User: What surface of the TonB C-terminal domain-containing protein does this nanobody cover?

Advisor: It is modelled over a patch of strands and loops, with a little helix. Every structure and outcome here is computed, with changes in binding judged by prediction rather than experiment.

User: Here is the target: MVKPPYPPMSKRLQEAGTAIVQLLIDERGAIESAHVVRSSGYRRLDDAARDAVLASTCTPHIVDGTVKRATAAVPFTFGFTN

And the starting nanobody, numbered sequentially rather than by an antibody scheme: QVQLQESGGGLVQPGGSLRLSCAASGSLGFGIDMGWYRQTPGNQRELVATIDYFGRTDYADSLKGRFTISRENAENTVYLQMNSLKPEDTAIYYCKYLELDPSFKFREYWGQGTQVTVSS

Structure prediction before any mutation:
């Protein structure tokens, strides 16, 4: 599970929200690009989400035996856990 | 397990309209692409239309702008508006749902199909 670390300053300042990150996945499952398409409301949270995506990889997307490029939009929710 | 619930098919006269819908439920991941394919007996499934999360669409050239795909992301639902229907549009229409699971693995799901019949 791809999970961005909660930035320590954001925890201290009680910043919370959901960022939606768009990513482009190549034929090998590598993430070619990522950018925040809906802000959490806080740049620090948005950057944490984008950076976690960029540090990740996907499995290759295969359709009918052909490897395909893909785009995805992934929500990352930062909130307080018990 | 993702389940796809299709509706809106049926019998229609040439020139008529139908609206297909397909809702995905039970997802463990994030929907990326949704789309519609169709199949006639003895032939391979052919693309009708796809729509990505951001609303970008792709259509089969032969449809000449008669069909419009749209989606509601909050409900993981895709729609196909079919206008000016012709007898050659008679087929089983399948919904396709592509998701990226939380481990960043692609999962592809297909509906059971809904029959569209355009009588001459």
């Amino acid at each position: 599970m791809v999970k961005p670390p909660y930035p320590p300053m954001s925890k201290r300042l009680q910043e919370a929200g959901t960022a939606i990150v768009q990513l482009l996945i190549d034929e090998r499952g590598a993430i070619e690009s990522a950018h925040v398409v809906r802000s959490s409301g806080y740049r620090r949270l948005d950057d944490a989400a984008r950076d976690a995506v960029l540090a990740s990889t996907c499995t290759p997307h295969i359709v009918d035996g052909t490897v395909k490029r893909a785009t995805a939009a992934v929500p990352f929710t930062f909130g307080f856990t018990n | 397990q993702v389940q796809l619930q299709e509706s809106g098919g049926g019998l229609v006269q040439p020139g008529g309209s139908l609206r297909l819908s397909c809702a995905a439920s039970g997802s463990l991941g994030f929907g990326i692409d949704m789309g519609w394919y169709r199949q006639t007996p003895g032939n391979q499934r052919e693309l009708v239309a796809t729509i990505d999360y951001f609303g970008r669409t792709d259509y089969a050239d032969s449809l000449k702008g008669r069909f419009t795909i749209s989606r509601e992301n909050a409900e993981n639902t895709v729609y196909l508006q079919m206008n000016s229907l012709k007898p050659e549009d008679t087929a089983i229409y399948y919904c396709k749902y592509l998701e990226l699971d939380p481990s960043f693995k692609f999962r592809e799901y297909w509906g059971q199909g809904t029959q569209v019949t355009v009588s001459s």

What does L98R do in CDR3?

Advisor: It ranks higher and becomes the best design so far. The start has no reliable placement, whereas this variant settles onto the target. Yet R98 only grazes target R69 and A70, which hardly explains the gain.

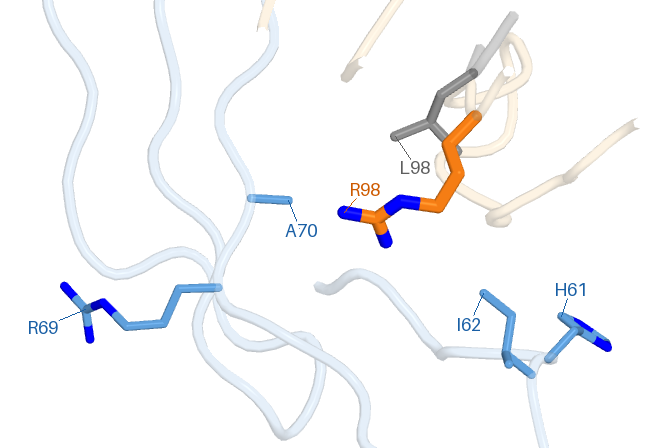
L98R beside target H61, I62, R69 and A70, with the old side chain gray, the new one orange and target residues blue. These views use one predicted model apiece and draw its polar contacts as dashes; the description keeps to bonds found in a majority of the models.

User: What about D58N in CDR2 with P102D+F104L in CDR3?

Advisor: That ranks far lower, with no dependable pose. Before the edits, D58 skims target K68, P102 rests on target M1, and F104 fills a largely hydrophobic patch including target L23, I31 and V74. No single edit can be blamed.

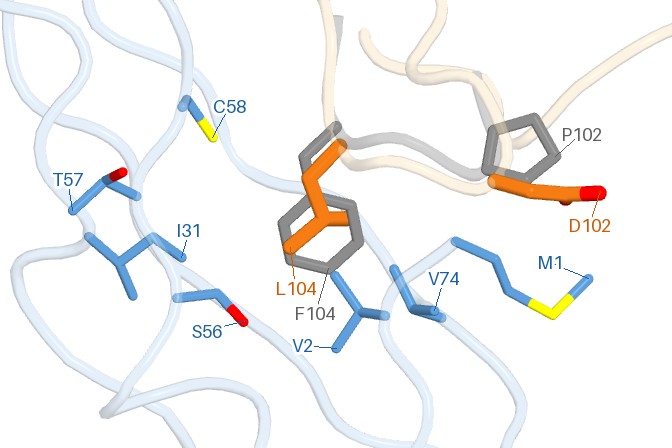
F104L and P102D near target M1, V2, I31 and V74.

User: And F30Y in CDR1 with P102T+F106L?

Advisor: It ranks lower, and the placement becomes uncertain. F30 originally lies against target V74 and P75, P102 against target M1, and F106 against target I25 and A70. An added hydroxyl or a lost ring might disturb this nonpolar packing.

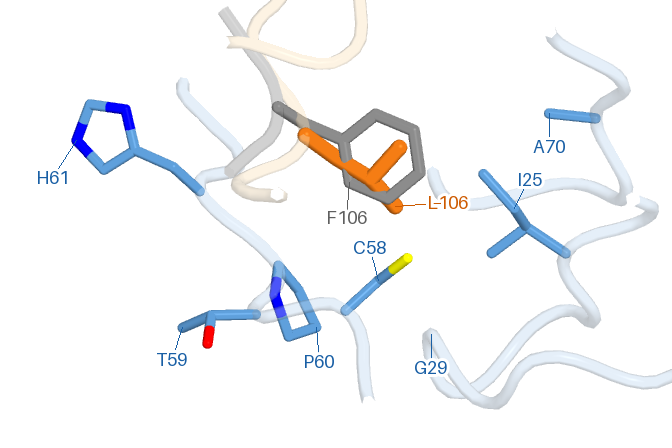
F106L near target I25, P60, H61 and A70.

User: How does I32V fare in CDR1?

Advisor: The ranking is about level, so I32 stays. Isoleucine presses on target A70, while the shorter valine just brushes it, and binder R56 loses its hydrogen bond to target T71. Neither contact seems essential.

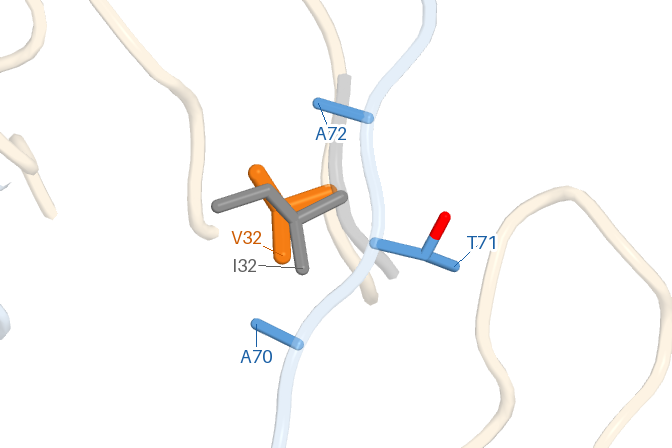
I32V beside target A70, T71 and A72.

User: What happens with F30G+R56V+S103H, one edit in each CDR?

Advisor: The trio ranks higher and is carried forward. G30 gives up the ring's packing on target V74 and P75, and V56 drops the bond to target T71. H103 keeps serine's hydrogen bond to the target M1 backbone and adds packing there. Binder G31 now bonds backbone to backbone with target A73. Glycine may let CDR1 approach that strand, but the credit is shared.

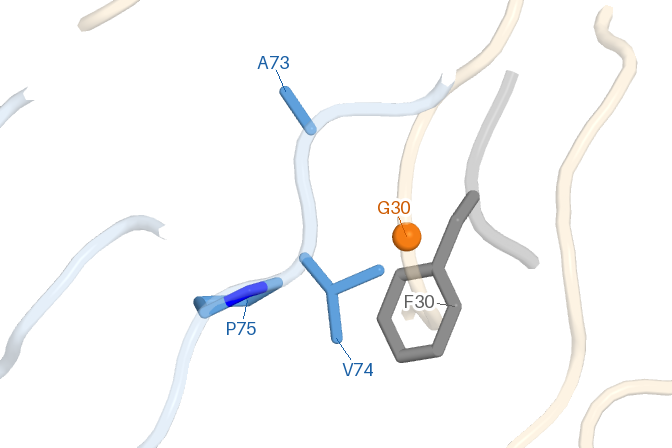
F30G beside target A73, V74 and P75.

User: And G30F+G31W?

Advisor: This pair ranks lower. F30 regains target V74 and P75, but W31 loses the backbone bond to target A73. Binder I32 and L100 also leave target A72, and new CDR3 bonds to target T59 apparently fail to compensate.

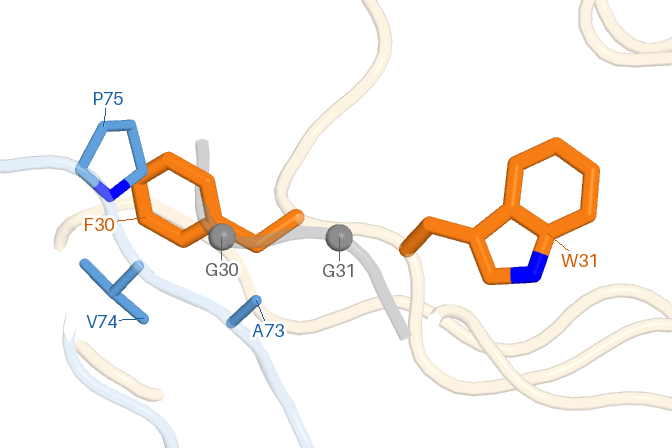
G30F and G31W beside target A73, V74 and P75.

User: What about G30W with F54Q in CDR2?

Advisor: It ranks much lower. W30 covers target V74 and P75, but polar Q54 scarcely reaches the target, where phenylalanine lies across Q22, T71 and A73. Binder G31's backbone bond goes too. Either added bulk or lost aromatic packing could be responsible.

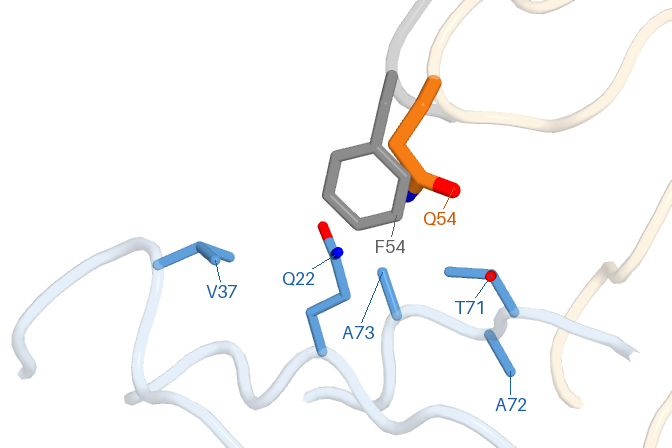
F54Q near target Q22, T71 and A73.

User: How about G30A with Y53K, also in CDR2?

Advisor: The design falls far down the ranking. A30, like glycine, makes only glancing contact, and K53 loses tyrosine's packing on target A73. Binder G31 and F54 also let go of that alanine, whose small nonpolar surface may suit a ring better than a charge.

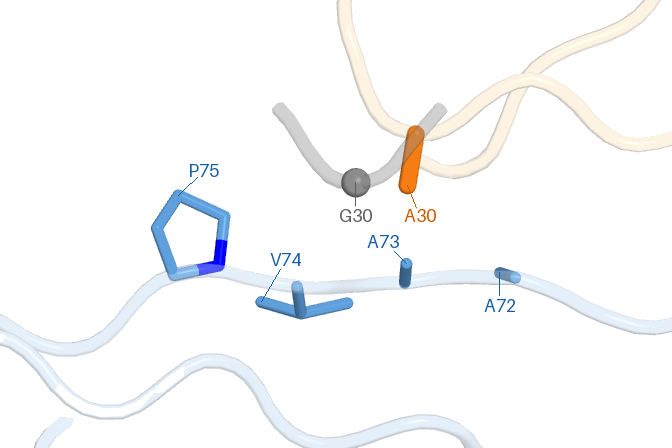
G30A beside target A72, A73, V74 and P75.

User: What does G31Y with L100S in CDR3 do?

Advisor: It ranks far lower and has no trustworthy pose. The edits replace both the glycine bonded to target A73 and a leucine nestled among target L23, I25, C58 and A72. Small, polar serine is probably a poor filler there, though tyrosine could also crowd the strand.

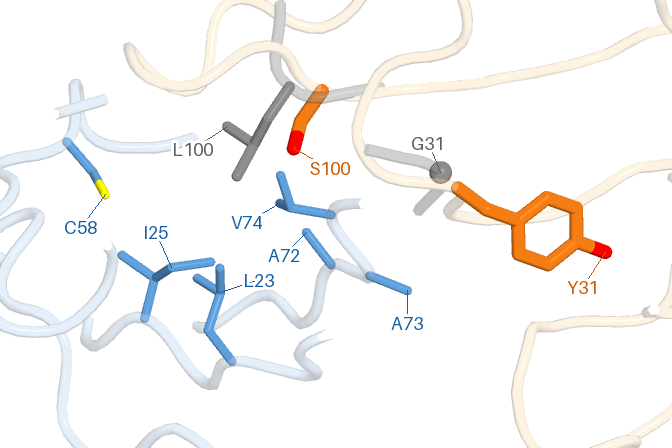
L100S and G31Y near target L23, I25, C58, A72 and A73.

User: And P102S alone?

Advisor: The rank hardly moves, and it is not kept. Serine loses proline's packing on target M1 but retains the backbone bond to target V2, suggesting that the ring is dispensable.

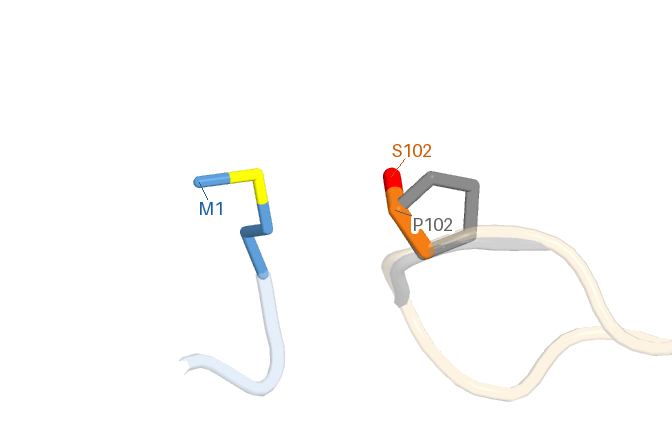
P102S beside target M1.

User: What about F104L alone?

Advisor: It ranks higher, giving a new best design so far. Phenylalanine touches a broad patch including target I31, V53 and V74, while leucine rests on target M1 and L23. Binder I32 gains packing on target H61 and A70, and binder D33 hydrogen-bonds to that histidine, although G31's backbone bond disappears. The smaller side chain may allow a better overall seating. The same edit ranks lower in round two, with other edits and an earlier background.

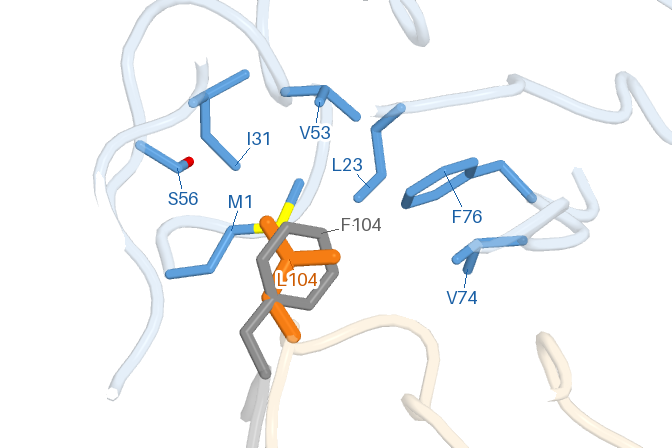
F104L among target M1, L23, I31, V53 and V74.

User: And P102S+H103T?

Advisor: Together they rank higher, and both are kept. S102 lies on target F76 just as proline now does, and T103, like histidine, skims target M1. Binder L104 gains target V53, so the benefit may be indirect. P102S alone is neutral earlier, but the changed background prevents crediting T103 alone.

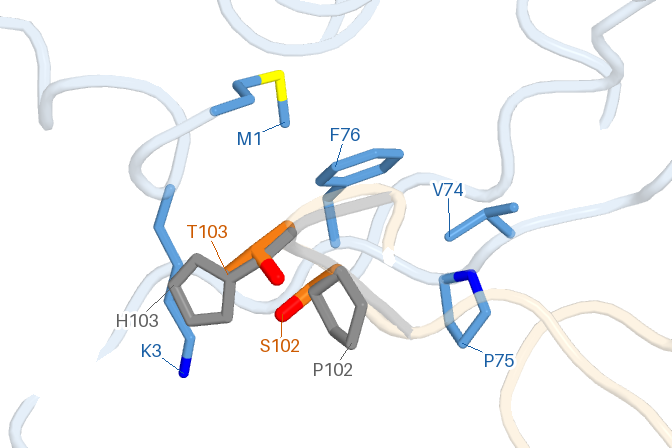
P102S and H103T near target M1, K3 and F76.

User: How does G29V fare in CDR1?

Advisor: It ranks far lower. Valine packs against target P75, which glycine only brushes, but binder S102 leaves target F76 and L104 leaves target M1 and V53. The local gain seems to unseat CDR3.

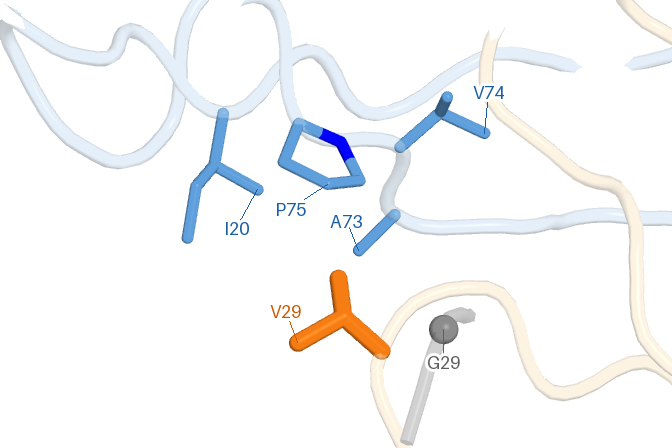
G29V near target A73, V74 and P75, with the old binder laid onto the new pose.

User: What about G30W+R98A?

Advisor: This ranks much lower, without a reliable placement. By now R98 hydrogen-bonds to the backbone of target I62, which alanine's side chain cannot do. Tryptophan also adds bulk beside the target strand, so the cause is unresolved.

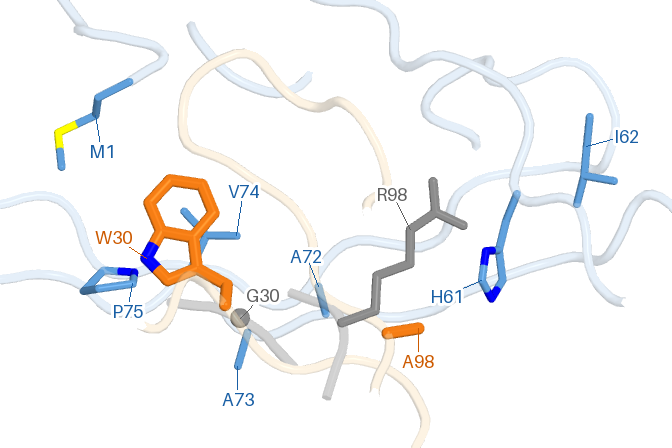
G30W and R98A near target H61, I62, A73 and V74.

User: And I32V+Y53R+L100A?

Advisor: They rank far lower, and the pose is again uncertain. Beforehand, I32 sits on target H61, A70 and A72, Y53 grazes target T71, and L100 fits against target L23, C58 and V74. Shrinking that leucine plausibly leaves a hydrophobic gap, though the new arginine may contribute.

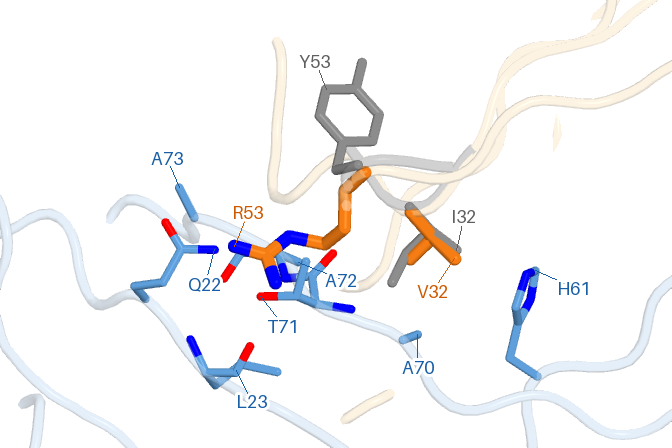
Y53R and I32V near target H61, A70, T71 and A72, with the variant laid onto the earlier design's pose.

User: What does I32V+S102G+L104F do?

Advisor: It ranks far lower. V32 loosens its hold, G102 trades target F76 for a backbone bond to target V2, and F104 spreads over a wider patch than leucine. The binder shifts, breaking D33's bond to target H61 and L47's contact with target D64.

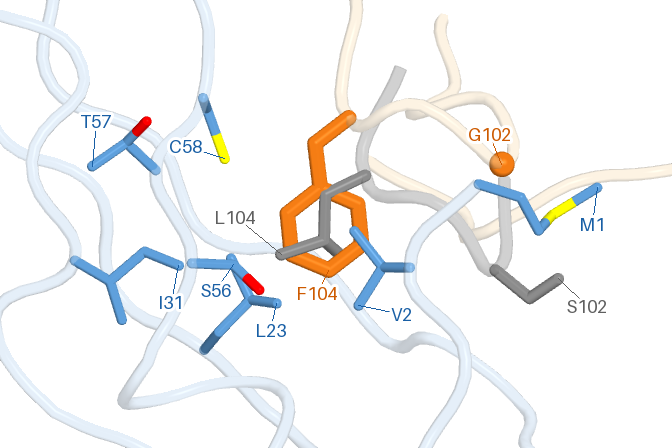
L104F and S102G near target M1, V2, L23 and I31.

User: And just I32V+S102G?

Advisor: The ranking is essentially unchanged, so the best design so far stands. V32 still rests on target H61, while G102 merely brushes target F76. These edits are tolerated despite thinner packing, which points to L104F as the cause of the previous drop.

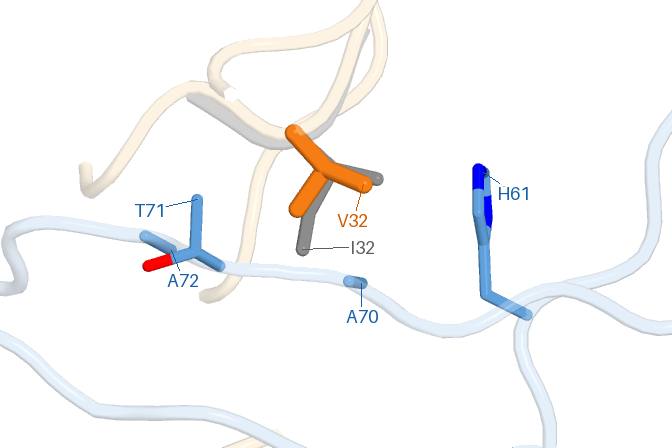
I32V beside target H61, A70, T71 and A72.

User: What about G31K?

Advisor: It ranks much lower. Where glycine skims target T71 and A72, K31 restores the backbone bond to target A73, but binder F54 loses target L24, R69 and A70. That bond evidently is not enough, and a side chain here may displace CDR2.

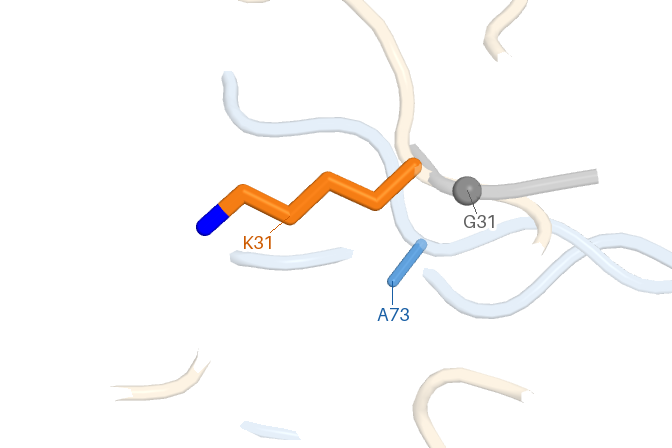
G31K beside target A73.

User: And I32L?

Advisor: Leucine ranks far lower. It keeps target H61 and A72 but loses A70, while binder L47, F54 and R98 each lose a contact. Since valine is tolerated, branching close to the backbone may matter more than size.

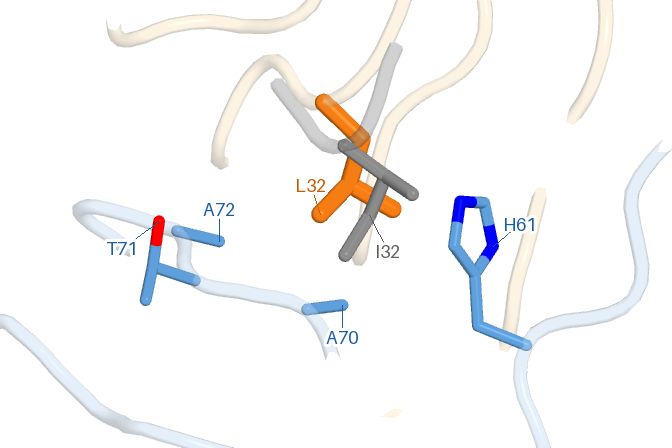
I32L beside target H61, A70, T71 and A72.

User: Which design is best overall?

Advisor: The one from round twelve, carrying F30G+R56V+L98R+P102S+H103T+F104L relative to the start. It ranks far higher than the start and has a confident predicted interface.

Its sequence is: QVQLQESGGGLVQPGGSLRLSCAASGSLGGGIDMGWYRQTPGNQRELVATIDYFGVTDYADSLKGRFTISRENAENTVYLQMNSLKPEDTAIYYCKYRELDSTLKFREYWGQGTQVTVSS

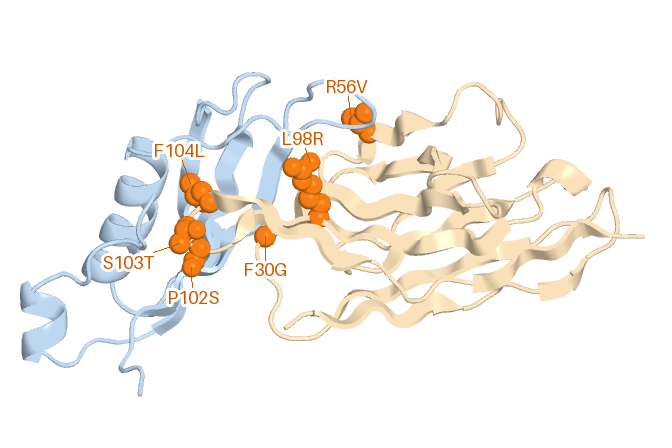
The final complex, with the target pale blue, the binder pale orange and side chains that differ from the start as orange spheres.

User: What does this target want from a binder?

Advisor: The predictions favor a hydrophobic CDR3, with L100 on target L23, C58 and V74, L104 on target M1, V53 and C58, and F106 on target T59 through H61. Binder R98 and D33 supply hydrogen bonds to target I62's backbone and H61. They also favor isoleucine or valine at binder position 32 and aromatic F54 over target L24 and R69 through T71, with framework L47 against target D64. Binder position 102, beside target F76, tolerates small residues.

The predictions disfavor valine at binder position 29, lysine at 31, leucine at 32 and a return to phenylalanine at 104. Keeping glycine at 30 and avoiding smaller residues at 100 also look preferable, though that evidence comes only from combined edits.